# Tuning a minibinder against a CHC2 zinc finger protein

The target was a CHC2 zinc finger domain-containing protein from Bacteroidales, possibly just one domain of it. Its binding site was a patch of β-strands and an adjoining loop, mixing aromatic, aliphatic and charged side chains with several glycines.

Target sequence: MMNIEHIKSLSLKDYLANKGYYPVKEYTTYGMYRSPFREESSPSFKVDYRANLWYDFGRGEGGSIIDLVMKLHGCTLSQSIGLLENRVRLALLRRTTLNDR

Starting minibinder, 89 residues: SNLARVTSILKIRIAFIPTSTDDEITMIVKNLAAKLKNTKNKEIKPVIKKLRKRVKNGNFNKEKIIKLLRKLLKAVEKELEEEEEEEEQ

Predicted starting complex, target first:
Amino acid sequence: MMNIEHIKSLSLKDYLANKGYYPVKEYTTYGMYRSPFREESSPSFKVDYRANLWYDFGRGEGGSIIDLVMKLHGCTLSQSIGLLENRVRLALLRRTTLNDR
Amino acid sequence: SNLARVTSILKIRIAFIPTSTDDEITMIVKNLAAKLKNTKNKEIKPVIKKLRKRVKNGNFNKEKIIKLLRKLLKAVEKELEEEEEEEEQ
């Protein structure tokens, strides 16, 4: 149903917000977050909103939303795509049920 | 392999330079130099040395940094291709 290019276009910012991660410092085109990979006080995880890419300056690692899901869940590419497709379906379901409160 | 991992992250690092602060560029260069410190590759070492010298001297012209990083990417990709060919024999 979804191809890889569509999945890569899913917003990193929205994904992180749904996981409870919010920028500590935010600018127009990017945000600085505390790393989702470890506890830290100073933000070292950058999300470029235009490129829709992340870079963790503390680890020297970065990538797309697919790479983030793979690293967070310790899973394969195929599994990460499945998880991302499921979150899209759940988001659509929540939109229809919010109006039915 | 280690070289394939360096290639992948190097493409990401190049993408982040346009929005990077001077400190962020310094961290990128230091991390990259650490990952490649044991290289014997004659094309890689001089590029790393130039990158380190530029950040040490406060030279953060993004166009020149990107040019050096792309040169480094080409050198690493060439070494990776040679490594893969030897393994297939």

The binder met this site with its first two helices and the loop between them. All structures and binding changes here are a computational model's predictions, not laboratory observations. Each mutant was made from, and compared with, the best design up to that point, which I call the working design.

## 1. Phe16→Val

In the predictions, Phe16→Val appeared to compromise binding severely. From the binder's first helix, Phe16 had rested against target Lys46, Asp48, Leu53, Trp54 and Tyr55. Valine only grazed Lys46 and Tyr55, and binder Ile9 also lost its contact with target Gly62. The small, branched side chain probably could not cover the same surface as the ring.

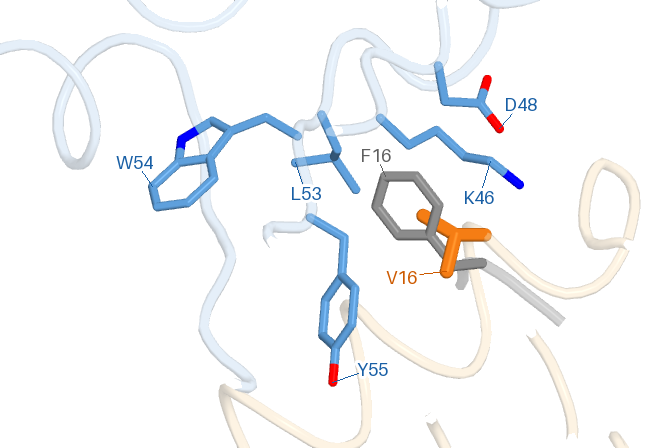
Phe16→Val, with the old side chain gray, the new one orange, and target Lys46, Asp48, Leu53, Trp54 and Tyr55 blue. Throughout, dashed lines are the polar contacts of just the one model drawn; the text goes by what most predictions agree on, which may be fewer bonds.

## 2. Glu24→Trp

According to the model, Glu24→Trp probably lowered affinity a great deal. Glu24, on the binder's second helix, had formed a salt bridge with target Lys46 and leaned on target Phe57. With tryptophan, the binder could not be placed reliably. Losing the charge pair was a likely cause, though added bulk may also have mattered.

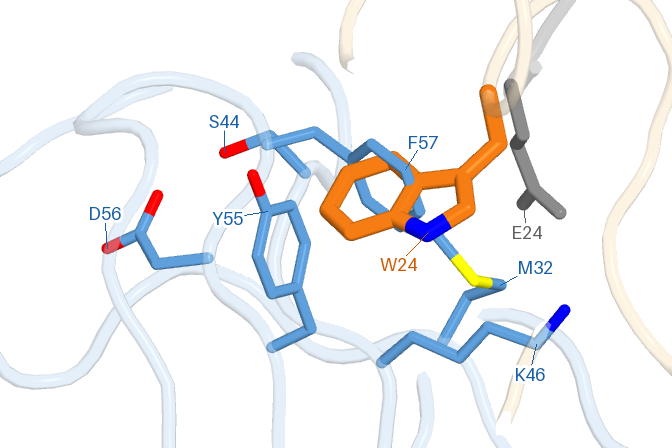
Glu24→Trp overlaid on the earlier pose, near target Met32, Lys46, Tyr55 and Phe57.

## 3. Phe16→Arg

Under Phe16→Arg, predicted affinity went down sharply, and no dependable binding geometry emerged. Arginine might seem a natural partner for target Asp48, but the pocket also included Lys46, Leu53 and Tyr55. A flexible cation presumably suited those neighbors much less than a nonpolar ring did.

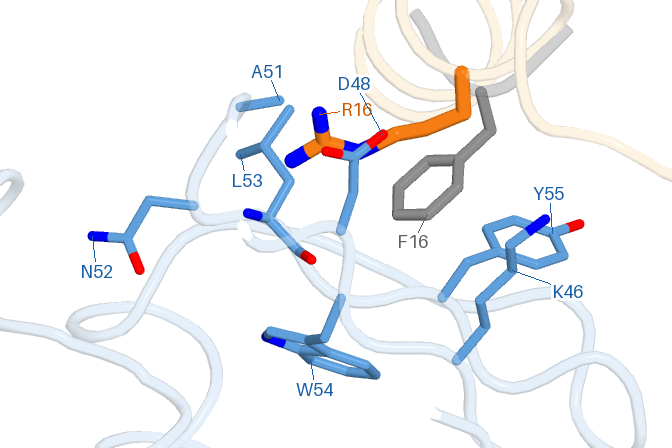
Phe16→Arg superimposed on the earlier pose, among target Lys46, Asp48, Leu53 and Tyr55.

## 4. Glu24→Gly

The computed consequence of Glu24→Gly was a large loss in binding. Glycine left no side chain to reach target Lys46 or Phe57, and the arrangement of the complex became uncertain. Its flexibility may have loosened the binder's helix as well.

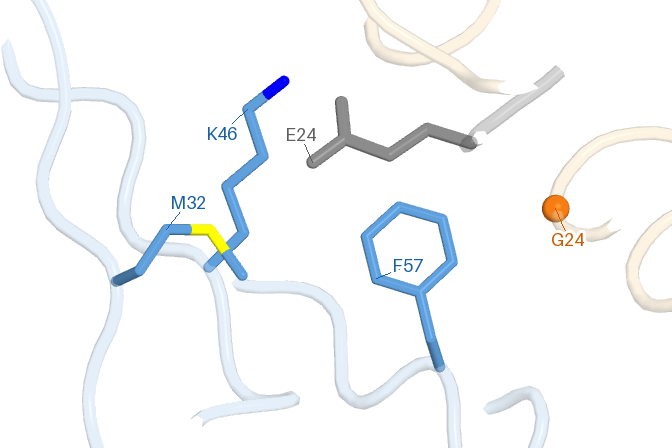
Glu24→Gly beside target Met32, Lys46 and Phe57.

## 5. Glu24→Tyr

For the binder carrying Glu24→Tyr, modelled association was strongly disfavored relative to the working design. Tyrosine could in principle stack with target Phe57, but there was no trustworthy pose to support that. Its neutral hydroxyl was probably a poor stand-in for the carboxylate facing target Lys46.

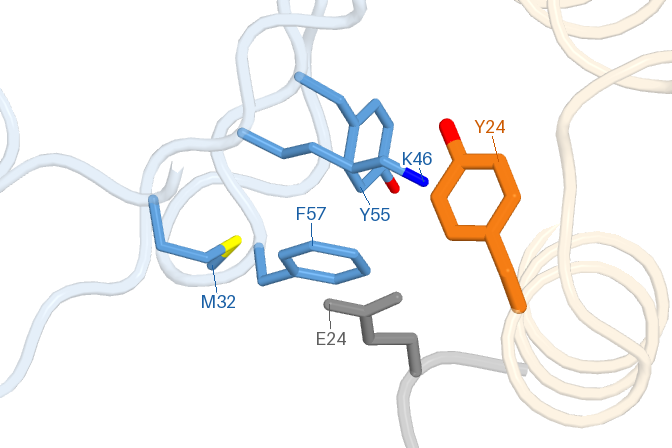
Glu24→Tyr with target Met32, Lys46, Tyr55 and Phe57.

## 6. Glu24→Asp

When Glu24→Asp was introduced, the predicted verdict was severe impairment. Aspartate kept the negative charge and was only one methylene shorter, yet the binder's placement became doubtful. This suggested that charge alone was insufficient: the side chain also needed glutamate's reach to pair with target Lys46 while lying against Phe57.

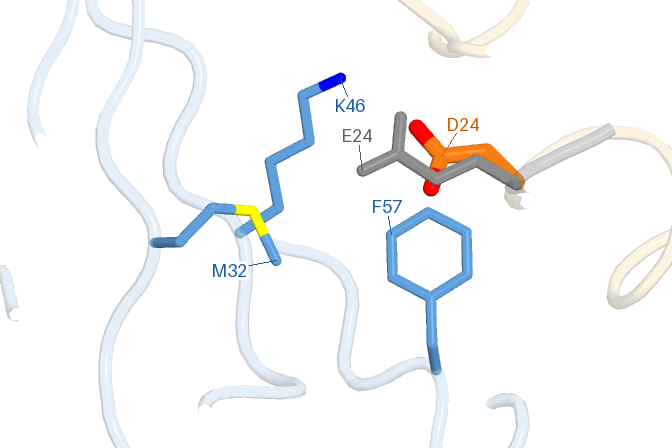
Glu24→Asp laid over the earlier pose, next to target Met32, Lys46 and Phe57.

## 7. Glu24→Phe

In the calculations, Glu24→Phe appeared to weaken binding drastically. No clear docking arrangement was found, so new contacts could not be assigned. A purely hydrophobic ring near target Phe57 apparently did not compensate for giving up the salt bridge.

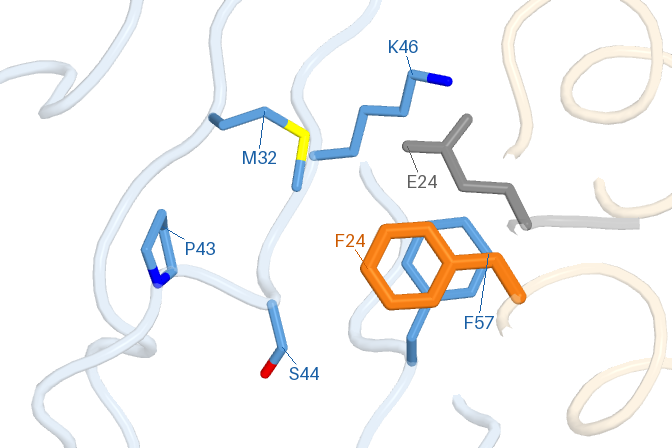
Glu24→Phe near target Met32, Pro43, Ser44, Lys46 and Phe57.

## 8. Ala15→Glu

Per the model, Ala15→Glu probably lowered affinity. Ala15, on the binder's first helix, had only brushed target Leu53, whereas glutamate packed against it. More contact did not help here, perhaps because putting a carboxylate beside leucine cost hydration without supplying a charged partner.

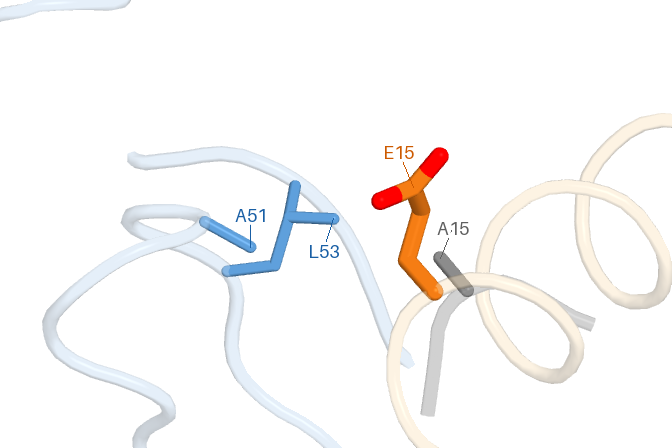
Ala15→Glu alongside target Ala51 and Leu53.

## 9. Asn31→Arg

With Asn31→Arg, expected affinity fell. On the binder's second helix, Asn31 had made only glancing contact with target Gly60. Arginine settled against that glycine and hydrogen-bonded to the backbone of target Phe57. However, binder Ile9 lost its packing with target Gly62, as did binder Ile28 with target Tyr55. Those losses may have outweighed the local gain.

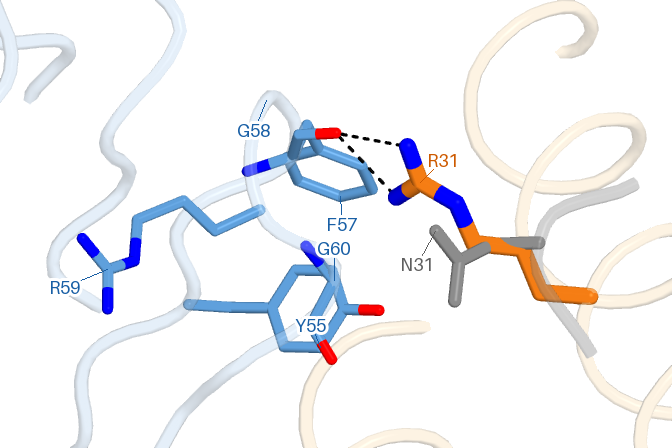
Asn31→Arg by target Tyr55, Phe57, Gly58, Arg59 and Gly60.

## 10. Glu24→Ser

For Glu24→Ser, the predicted effect on complex formation was a heavy loss. The binding mode was left unresolved. Serine is polar but short and uncharged, so it likely could replace neither glutamate's bridge to target Lys46 nor its contact with Phe57.

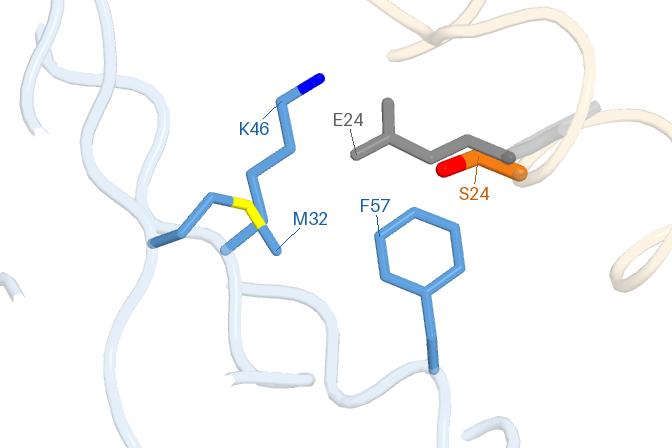
Glu24→Ser mapped onto the earlier pose, with target Met32, Lys46 and Phe57.

## 11. Ile12→Ala

The binder carrying Ile12→Ala was predicted to associate far less favorably than the working design. Ile12, on its first helix, had covered target Leu53, Gly62 and Gly63, and the alanine mutant had no convincing pose. Glycines leave the backbone exposed, so the binder probably had to supply the bulk for close packing there.

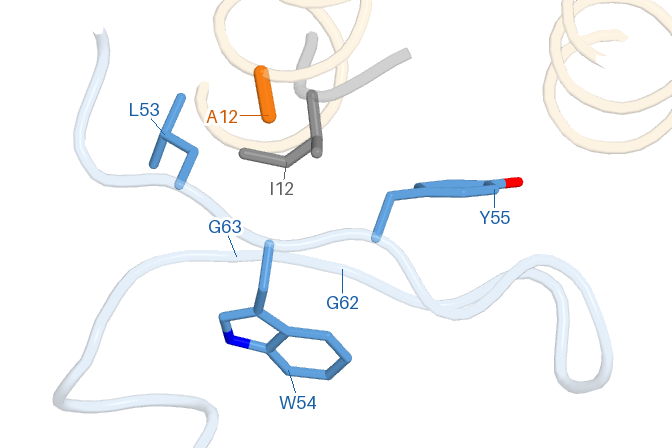
Ile12→Ala facing target Leu53, Trp54, Tyr55, Gly62 and Gly63.

## 12. Thr19→His

Once Thr19→His was introduced, computed binding was badly impaired. Thr19, in the binder's connecting loop, had made a backbone hydrogen bond to target Lys46. Histidine could in principle keep that bond, but the complex could not be modelled with confidence. The contacts did not explain this, although the imidazole may have fitted poorly.

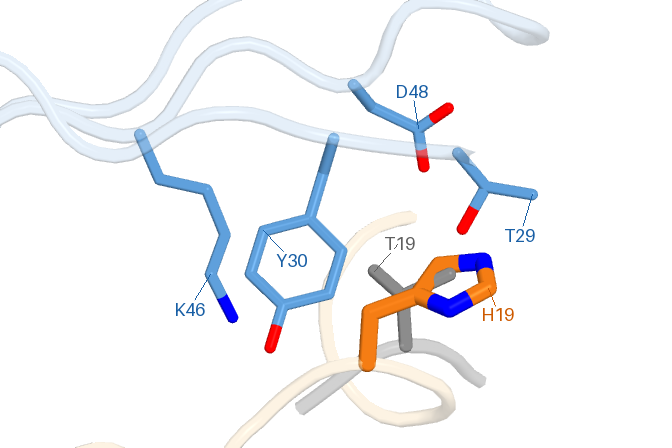
Thr19→His near target Thr29, Tyr30, Lys46 and Asp48.

## 13. Phe16→His

In the modelling, Phe16→His appeared to compromise binding greatly. Histidine retained a flat ring but gave no well-defined complex. Being smaller and more polar, it probably could not reproduce phenylalanine's packing across target Leu53, Trp54 and Tyr55.

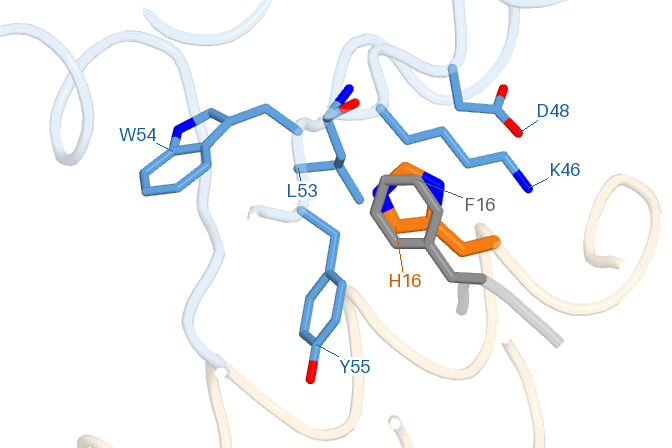
Phe16→His amid target Lys46, Asp48, Leu53, Trp54 and Tyr55.

## 14. Ile9→Thr

According to the model, Ile9→Thr probably boosted affinity, and this mutant replaced the starting sequence as the working design. Ile9, on the binder's first helix, had packed against target Tyr55, Glu61 and Gly62. Threonine merely skimmed target Gly60, while binder Asn31 now sat firmly against that glycine. A smaller, more polar residue may have let the helices settle better, though the contacts alone did not establish why.

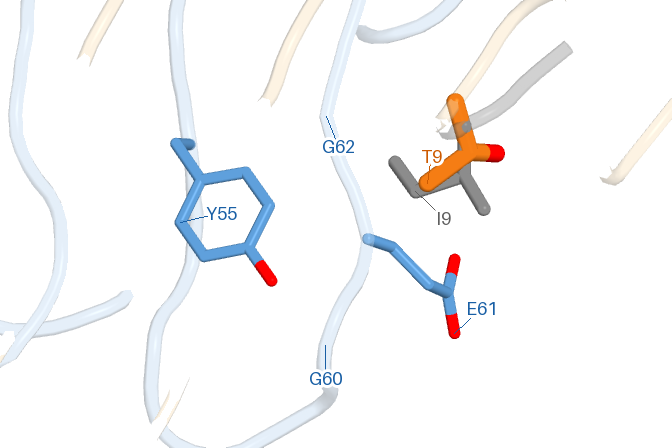
Ile9→Thr beside target Tyr55, Gly60, Glu61 and Gly62.

## 15. Phe16→His with Thr9 present

Under Phe16→His, now made in the Thr9 working design, predicted affinity again dropped steeply. Phenylalanine had still occupied the pocket around target Leu53 and Tyr55, and histidine again left the pose uncertain. The substitution at binder position 9 had evidently not relaxed the preference for a nonpolar ring.

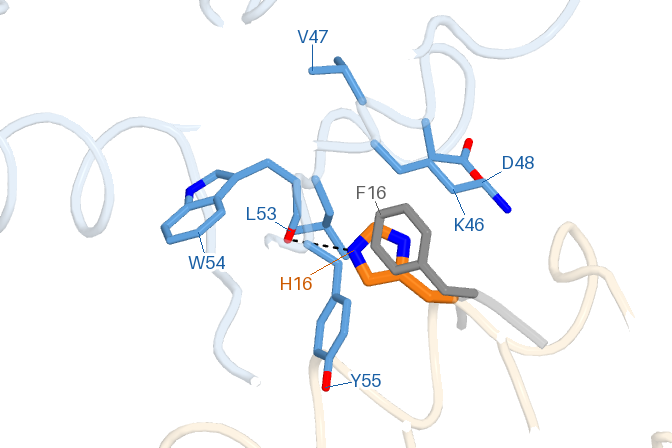
Phe16→His in the Thr9 binder, with target Lys46, Val47, Asp48, Leu53, Trp54 and Tyr55.

## 16. Thr19→Ile

The computed consequence of Thr19→Ile was a gain in binding, and it was carried forward alongside Thr9. In the working design, the binder's loop threonine had packed against target Tyr30 and made the backbone hydrogen bond to target Lys46. Isoleucine kept both interactions and added packing against target Lys46 and Asp48. Unlike histidine, it shares threonine's β-branching, so it plausibly preserved the loop's shape while offering more nonpolar surface.

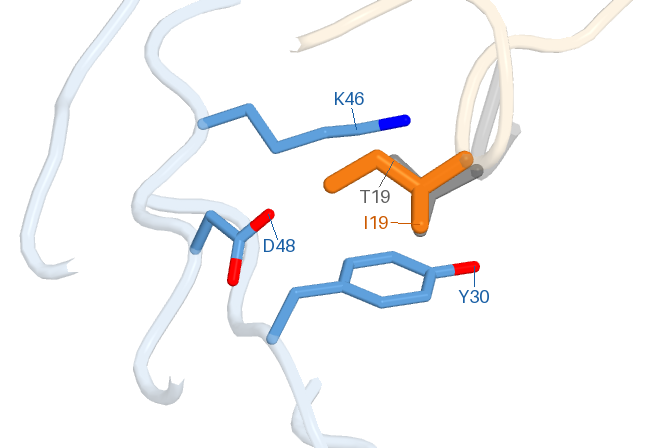
Thr19→Ile next to target Tyr30, Lys46 and Asp48.

## 17. Leu32→Phe

For the binder carrying Leu32→Phe, predicted association was disfavored relative to the working design, so leucine stayed. Neither residue at this second-helix position touched the target consistently, leaving no direct explanation at the interface. The larger ring might have disturbed the binder's own packing.

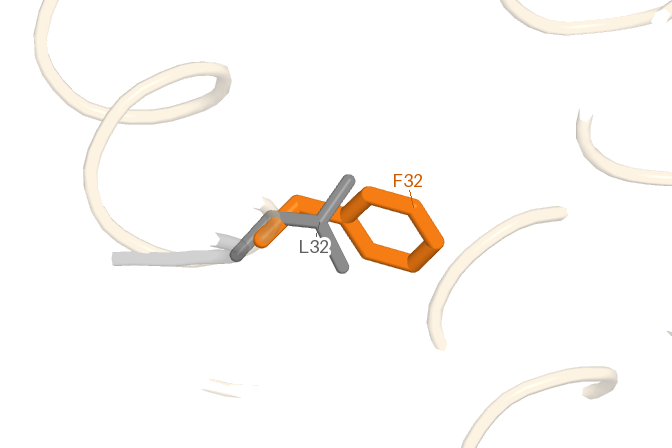
Leu32→Phe, with no target residue close enough to be drawn.

## What the target wants from a binder

The best design overall combined Ile9→Thr and Thr19→Ile. It was predicted to bind far better than the starting design, with a confidently modelled interface.

Final sequence: SNLARVTSTLKIRIAFIPISTDDEITMIVKNLAAKLKNTKNKEIKPVIKKLRKRVKNGNFNKEKIIKLLRKLLKAVEKELEEEEEEEEQ

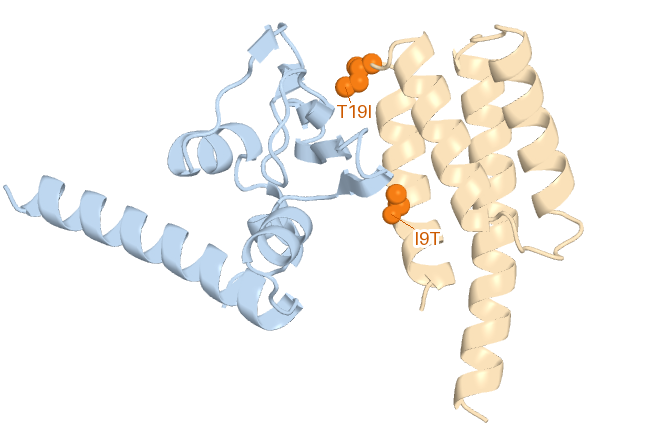
The final complex, with the target pale blue, the binder pale orange, and the substituted Thr9 and Ile19 side chains as orange spheres.

The predictions favored keeping three binder anchors. Position 16 wanted phenylalanine's nonpolar ring in the pocket formed by target Lys46, Asp48 and Leu53 through Tyr55. Position 24 wanted glutamate, apparently for both its charge and its reach toward target Lys46. Position 12 wanted hydrophobic bulk over target Leu53, Gly62 and Gly63, although alanine was the only alternative tested. Around these, the model preferred the smaller threonine at position 9 and the branched, nonpolar isoleucine at position 19.

Other contacts in the final design were never tested by substitution. Binder Arg13 hydrogen-bonded to target Tyr55, and both it and binder Lys35 bonded to the backbone of target Gly60. Binder Met27 and Ile28 lay against target Phe57, with Ile28 also reaching target Tyr55.

The predictions argued against small or polar replacements for binder Phe16, every tested replacement for Glu24, trimming Ile12 to alanine, and histidine at position 19. Glutamate at 15, arginine at 31 and phenylalanine at 32 carried smaller but clear penalties. The first two of those made new contacts and still fared worse, so an added contact was not in itself a sign of better predicted binding.